# A nanobody interface on a Dyella response regulator

The target was a response regulator from Dyella, or possibly a single domain of that protein. The site combined exposed helical surface with a neighbouring β-strand and its flanking loops.

Target sequence: MKTVLLVDDNRDVLEVTAFMLEDAGYEVVAAHSSEQALQVASVRPDIGVVVTDLNLKQGMSGIEMGKAMHDEGLKCPMIVMSGDCEPPWEELQSWMRYLPKPFDRKTLLAAITEHA

Starting nanobody sequence: DVQLVESGGGLVQPGGSLRLSCAASGFTFSDYEMGWFRQAPGKEREFIGAITPVLGLTYYAVSEKGRFTISRDNSKNTLYLQMNSLRPEDTAVYYCAASEAFGMGRLFETVVDYWGQGTLVTVSS

In silico complex, binder last:
Amino acid sequence: MKTVLLVDDNRDVLEVTAFMLEDAGYEVVAAHSSEQALQVASVRPDIGVVVTDLNLKQGMSGIEMGKAMHDEGLKCPMIVMSGDCEPPWEELQSWMRYLPKPFDRKTLLAAITEHA
Amino acid sequence: DVQLVESGGGLVQPGGSLRLSCAASGFTFSDYEMGWFRQAPGKEREFIGAITPVLGLTYYAVSEKGRFTISRDNSKNTLYLQMNSLRPEDTAVYYCAASEAFGMGRLFETVVDYWGQGTLVTVSS
Repeated sequence: MKTVLLVDDNRDVLEVTAFMLEDAGYEVVAAHSSEQALQVASVRPDIGVVVTDLNLKQGMSGIEMGKAMHDEGLKCPMIVMSGDCEPPWEELQSWMRYLPKPFDRKTLLAAITEHA
Repeated sequence: DVQLVESGGGLVQPGGSLRLSCAASGFTFSDYEMGWFRQAPGKEREFIGAITPVLGLTYYAVSEKGRFTISRDNSKNTLYLQMNSLRPEDTAVYYCAASEAFGMGRLFETVVDYWGQGTLVTVSS
């Protein structure tokens, strides 16, 4: 697993998280919206894991986005990040793992390697 | 209309330095990751490095090995590439690139939104 699609509408978080993953040896494509992420996924079938915030400011939620990607043929693991007290357990799909915020680098990297 | 216009290319002797500029217009520069690519004669286009829009974090292709420095000035909508210790194998057309999605390394060229026309750098004695 080498290429990560990272999705978060907070551009500061996006830049820091992408740097962290690249420093760990992953190739990262980062998108700031569900629409952008879907465009990237449509042309990058080599994406091996999606890491997304649950709450994206505009468009679909991270879960809705992940379902759309899966329906379009991107059958890879997904990590859904959220600071919400209760994740929507009933909406999570079998290929999705929840990662509560806040998390450190070690926790994020472990989630990617264990879930993938 | 979006334009990326590179400048600063030319003939330089081995061991010399050159600074390239890329003037951007037609989009919100500060929302875009900016990067540099090059294409030597008979070779595929290769990634040099990129700089993120908000925090200005830089990353470079492994082959670059510290001779090149990328910077940006969001107040002037301009991207820079400082090249030092130039070698004949650095001879190439250098391209500016912009993407609202990050990850403009060579494997991610398909996410580049806009390309410049290129500027030729020739390193020869």

Residues are numbered sequentially along each chain, not by an antibody scheme. Nothing was measured experimentally; all structures and binding effects were computational predictions.

In the starting model, the binder's CDR2 gathered Thr52, Val54, Leu55 and Leu57 around Glu15 on a target helix. In CDR3, Phe102 hydrogen-bonded backbone to backbone with Ala30 of the target strand, while Asp31 in CDR1 contacted target Arg11. Each candidate was compared with the parent sequence, meaning the best design at that point.

## The CDR2 tip and the flanks of CDR3

When Pro53 to Leu in CDR2 and Leu107 to Gly in CDR3 were applied together, predicted binding went down. Pro53 had only grazed target Glu15, and Leu107 had rested against target Glu27. The candidate could not be placed reliably. Both mutations may have loosened their loops, but their effects could not be separated.

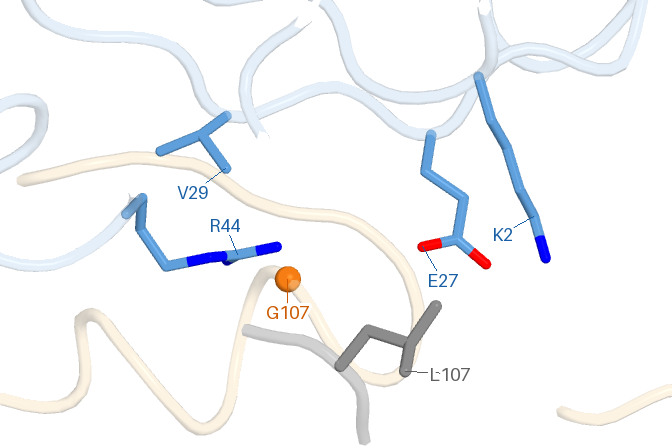
Leu107 to Gly, overlaid on the parent pose, with the old side chain gray, the new one orange, and target Lys2, Glu27, Val29 and Arg44 blue. Throughout, dashed lines are the polar contacts of just the one model drawn; only those that persist from model to model count as bonds in the text.

Ala101 to Ile in CDR3 gave a better predicted binder. Alanine had touched target Gln36, whereas isoleucine also reached Val40, plausibly burying more nonpolar helix surface. The pose shifted, bringing binder Leu55 against target Val16, while binder Arg106 gained a salt bridge to Glu22 and a hydrogen bond to the Val28 backbone. This candidate became the parent sequence.

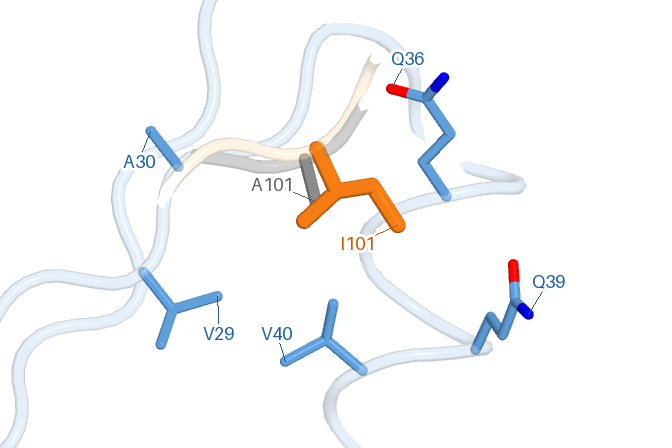
Ala101 to Ile, beside target Val29, Ala30, Gln36, Gln39 and Val40.

With Leu55 to Ser applied in CDR2, modelled binding was greatly reduced. Leucine had lain against target Glu15 and Val16 and hydrogen-bonded to Glu15 through its backbone. No dependable pose emerged for serine, which is probably too small and polar to cover that surface.

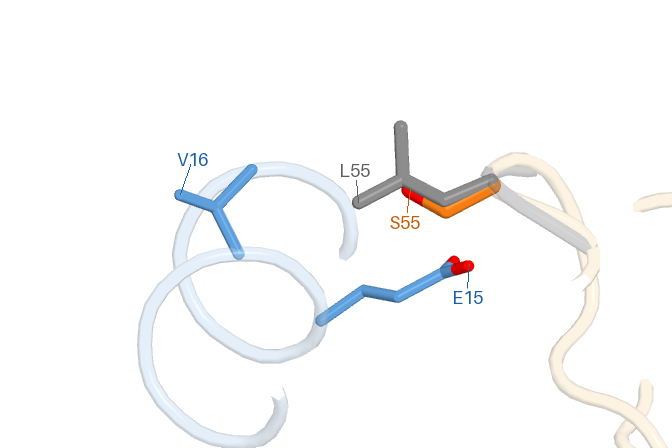
Leu55 to Ser, overlaid on the parent pose near target Glu15 and Val16.

Carrying Leu55 to Asn and Phe108 to Trp, the modelled complex appeared far less stable than that of the parent sequence. Besides making position 55 polar, this pair enlarged a CDR3 ring that had contacted target Val43. The resulting pose was uncertain, and neither mutation could be blamed alone.

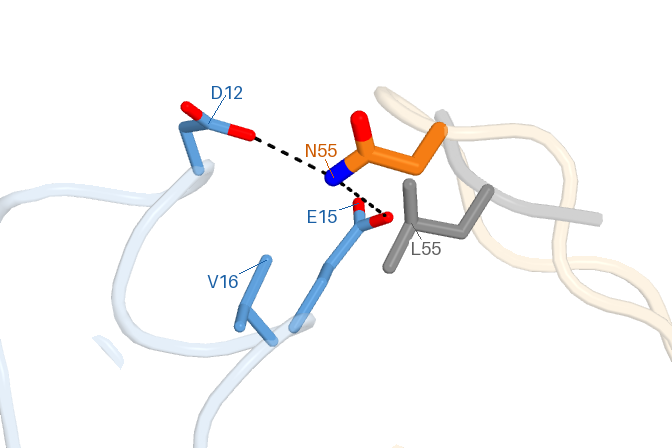
Leu55 to Asn, near target Asp12, Glu15 and Val16.

## The target strand and its neighbouring helix

Phe102 to Leu with Leu107 to Glu, both in CDR3, was predicted to bind far more tightly than the parent sequence. In a shifted pose, Leu102 kept the backbone bond to target Ala30 and the contacts with Glu15 and Ala30, and also reached Leu14. Leu107 had lain against target Val29 and Val40; glutamate instead lay along Glu27, Val28 and Val29, hydrogen-bonded to Thr3 and formed a salt bridge with Arg44.

These gains apparently outweighed the nearby negative charges of target Glu27 and Asp46, and the loss of binder Glu100's salt bridge to Arg11. Both mutations were carried forward, their separate contributions unresolved.

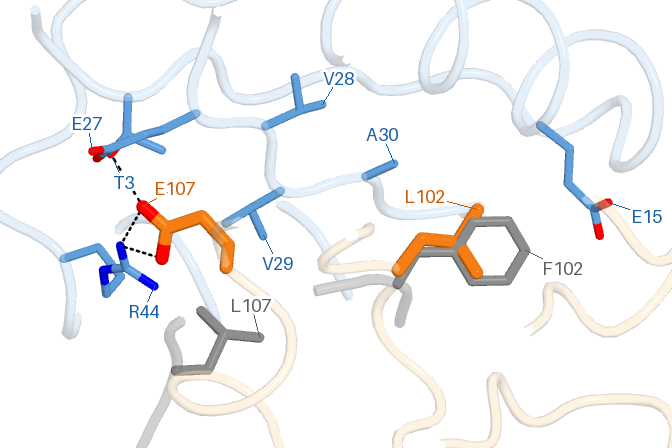
Phe102 to Leu and Leu107 to Glu, with target Thr3, Glu15, Glu27 through Ala30, and Arg44.

When Gly56 to Arg was introduced in CDR2, predicted binding fell sharply. Both residues scarcely met target Glu15, so direct contacts did not explain the result. Elsewhere, binder Leu57 lost contact with Glu15, and binder Tyr59 and Gly105 lost interactions with target Glu22. Glycine may have permitted a turn that larger residues resist.

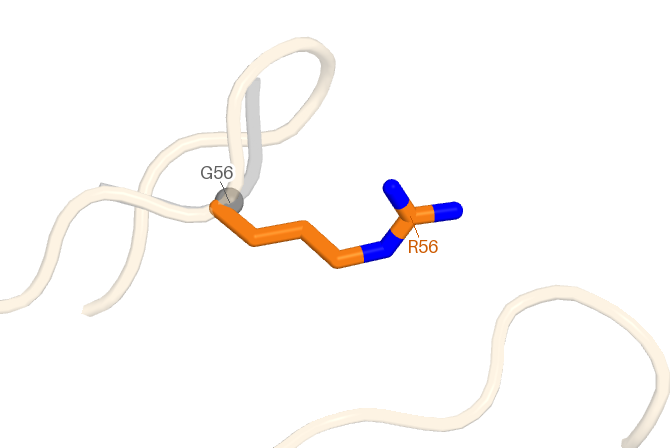
Gly56 to Arg, with no target residue close enough to be drawn.

Met104 to Ile in CDR3 made a worse predicted binder. Methionine had spanned target Ala18, Phe19 and Glu22; isoleucine gave up Ala18 but gained a backbone bond to Val28. Binder Leu102 also left target Leu14, and Gly105 lost its bond to Glu22, suggesting that branching near the backbone disturbed the loop.

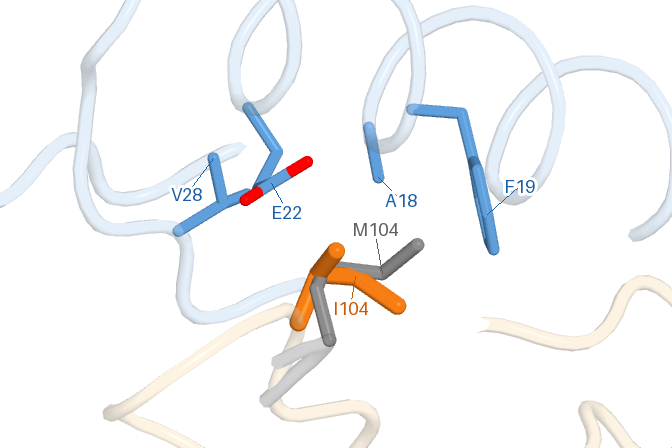
Met104 to Ile, among target Ala18, Phe19, Glu22 and Val28.

With Val54 to Gln and Ile101 to Gln applied, binding was expected to be much weaker. Val54 had touched target Glu15 and bonded to it through the backbone, while Ile101 only brushed Val29, Ala30, Gln36 and Val40 in this parent sequence. Both mutations replaced nonpolar side chains with amides, but without a reliable pose the cause remained open.

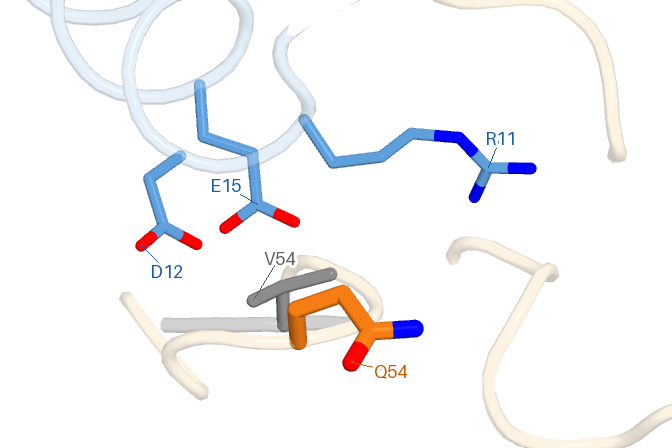
Val54 to Gln, overlaid on the parent pose near target Arg11, Asp12 and Glu15.

## CDR2 around target Glu15

Carrying Thr52 to Asn, the complex was computed to be far less stable. Threonine had both touched and hydrogen-bonded to target Glu15, and the candidate could not be positioned with confidence. Asparagine can also donate hydrogen bonds, so the reach and shape of threonine probably mattered beyond polarity alone.

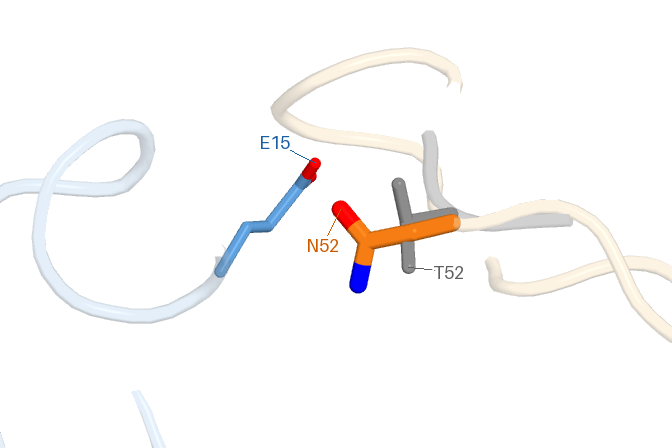
Thr52 to Asn, overlaid on the parent pose beside target Glu15.

Leu55 to Ser with Glu107 to Lys was predicted to bind far more loosely than the parent sequence. Serine added a hydrogen bond to target Glu15 but surrendered leucine's packing against Asp12 and Glu15. Lysine kept the bond to target Thr3 and exchanged the Arg44 salt bridge for one with Asp46. Because serine had already fared badly alone, the result did not establish that the charge reversal was harmful.

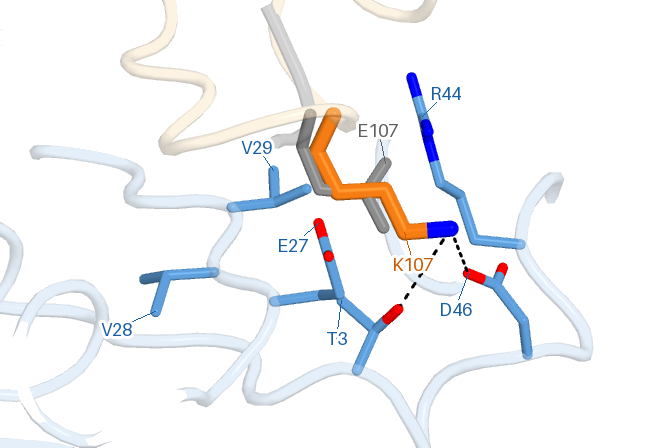
Glu107 to Lys, with target Thr3, Glu27, Val28, Val29, Arg44 and Asp46.

When Val54 to Tyr was applied, predicted binding declined. Tyrosine preserved the backbone bond to target Glu15 but moved its side-chain contact to Arg11, to which it also hydrogen-bonded. Binder Tyr59 and Gly105 lost interactions with target Glu22, and Leu102 with Leu14, so accommodating the ring may have cost more than it gained.

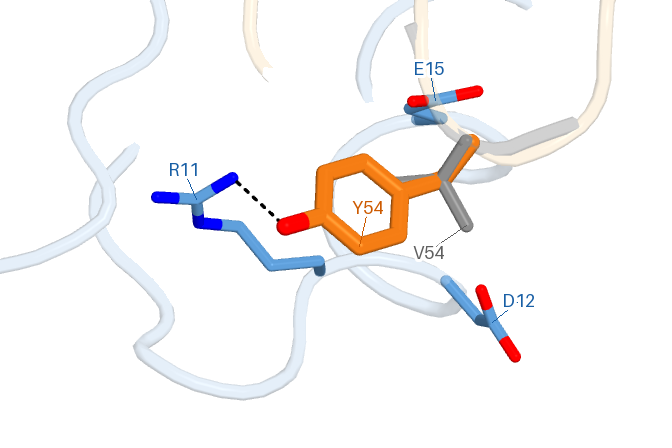
Val54 to Tyr, near target Arg11, Asp12 and Glu15.

Thr52 to Leu yielded a worse predicted binder. Leucine still touched target Glu15 but had no hydroxyl to bond with it. Together with the asparagine result, this suggested a preference for a compact hydrogen-bond donor.

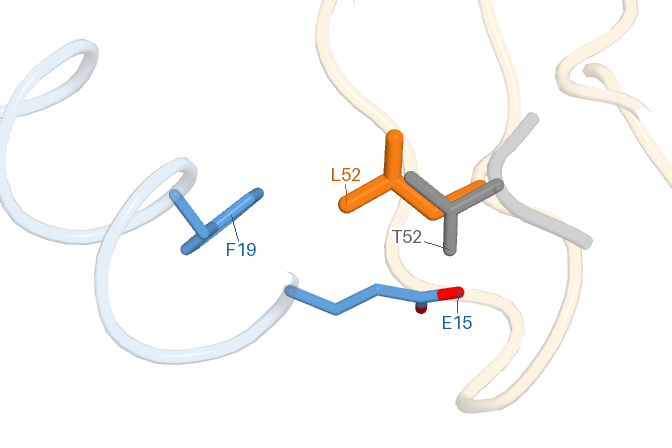
Thr52 to Leu, beside target Glu15 and Phe19.

## The helix face from Asp12 to Glu22

With Tyr59 to Phe applied in CDR2, predicted binding was enhanced. Tyrosine had contacted target Glu22, and phenylalanine kept that contact while also meeting Phe19. Removing the hydroxyl presumably suited the ring to this nonpolar neighbour. The mutation joined the parent sequence.

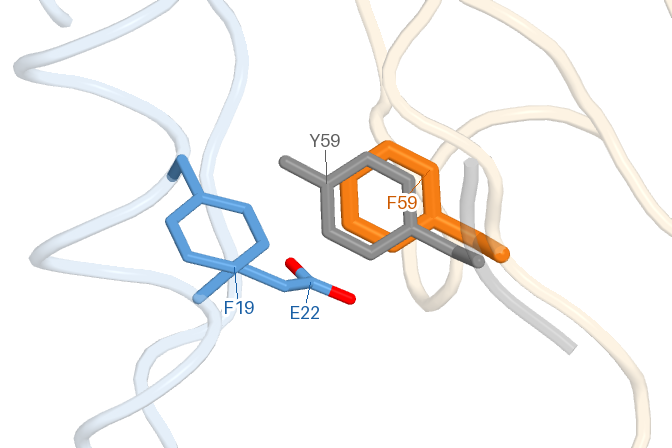
Tyr59 to Phe, beside target Phe19 and Glu22.

Carrying Gly56 to Ile and Leu57 to Ser, the modelled complex appeared much less stable. Position 56 remained at the margin of target Glu15, while serine made no lasting contact where leucine had covered Glu15 and Phe19. Binder Gly105 and Arg106 also lost hydrogen bonds to target Glu22. Lost packing, a strained turn or both could have been responsible.

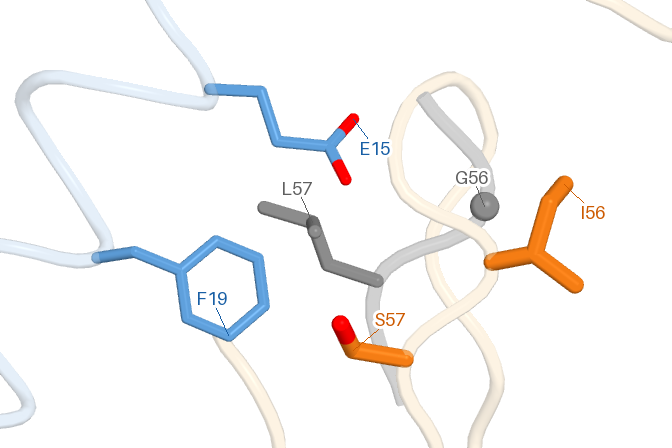
Leu57 to Ser and Gly56 to Ile, near target Glu15 and Phe19.

Val54 to Lys was computed to bind far more loosely than the parent sequence. Lysine retained valine's interactions with target Asp12 and Glu15 and added a salt bridge to Asp12. However, the pose shifted, binder Thr52 and Leu57 no longer lay against Glu15, and binder Phe59 left Phe19. The charge pair apparently did not repay that lost packing.

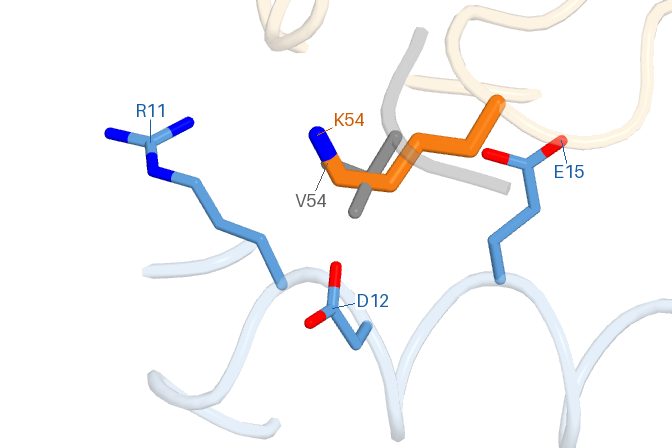
Val54 to Lys, near target Arg11, Asp12 and Glu15.

When Leu57 to Val and Leu102 to Gln were combined, predicted binding dropped steeply. Leu57 had covered target Glu15 and Phe19, and Leu102 had sat against Leu14 and Ala30. No trustworthy pose was obtained, although either shortening the first side chain or making the second polar could have weakened nonpolar contact.

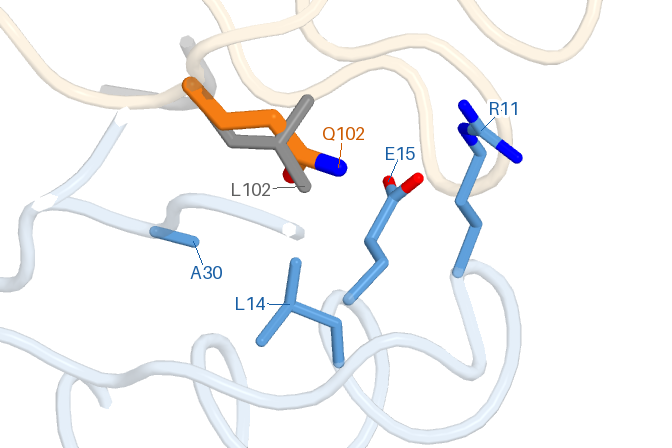
Leu102 to Gln, with target Arg11, Leu14, Glu15 and Ala30.

Met104 to Val with Thr110 to Asp, both in CDR3, produced a far worse predicted binder. Valine still touched target Ala18, Phe19 and Glu22. As with isoleucine, however, a backbone bond to target Val28 appeared while binder Leu102 left Leu14 and Gly105 released Glu22. Aspartate lost threonine's hydrogen bond to target Arg44 and found no steady partner despite its complementary charge. Either mutation could have contributed.

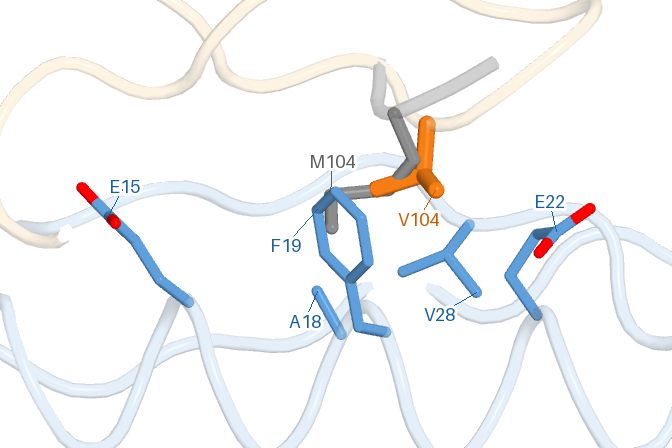
Met104 to Val, among target Glu15, Ala18, Phe19, Glu22 and Val28.

With Leu55 to Arg applied, modelled binding was reduced. Arginine kept leucine's interactions with target Asp12 and Glu15, reached Val16 and formed a salt bridge with Asp12, but binder Gly105 and Arg106 lost hydrogen bonds to Glu22. Its long aliphatic stem may have partly replaced leucine, which would fit a milder penalty than serine incurred.

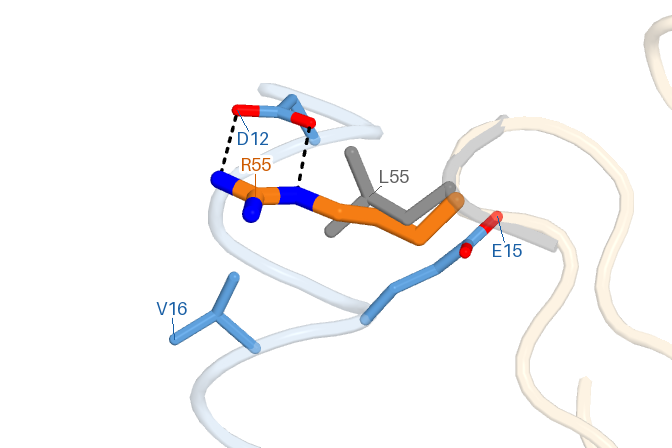
Leu55 to Arg, near target Asp12, Glu15 and Val16.

## The assembled interface

The best design carried Tyr59 to Phe, Ala101 to Ile, Phe102 to Leu and Leu107 to Glu. It was predicted to bind far better than the starting nanobody, and its interface was modelled with confidence.

Final nanobody sequence: DVQLVESGGGLVQPGGSLRLSCAASGFTFSDYEMGWFRQAPGKEREFIGAITPVLGLTFYAVSEKGRFTISRDNSKNTLYLQMNSLRPEDTAVYYCAASEILGMGREFETVVDYWGQGTLVTVSS

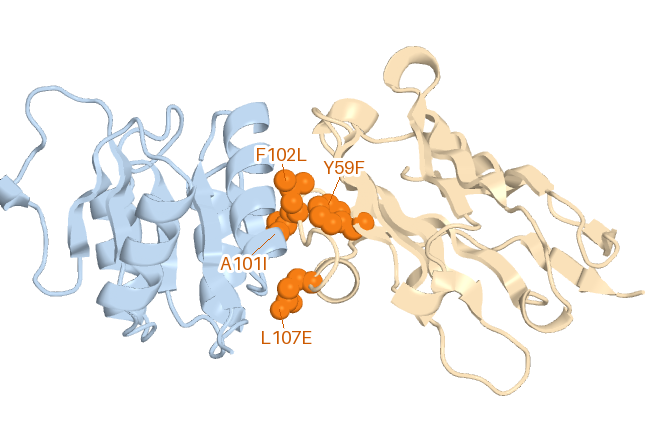
The whole final complex, with the target pale blue, the binder pale orange and the side chains that differ from the start as orange spheres.

In CDR2, the predictions favoured holding target Glu15 with Thr52 and the backbones of Val54 and Leu55, with glycine retained at 56. Nonpolar side chains at 54, 55, 57 and 59 covered the helix from Asp12 to Glu22.

In CDR3, they favoured isoleucine at 101 against target Gln36 and Val40, and unbranched methionine at 104 across Ala18, Phe19 and Glu22. Leu102 and Glu107 were favoured as a pair, the former beside target Leu14 and Ala30 and the latter engaging Thr3 and Arg44, which binder Thr110 also bonded. Binder Gly105 and Arg106 held target Glu22, and many poorer candidates lost the Gly105 bond.

The predictions argued against small polar replacements for Leu55, larger residues at 52, 54 or 56, and β-branching at 104. They also disfavoured positive charge at 54 or 55, where a new salt bridge to target Asp12 came with losses elsewhere in the interface.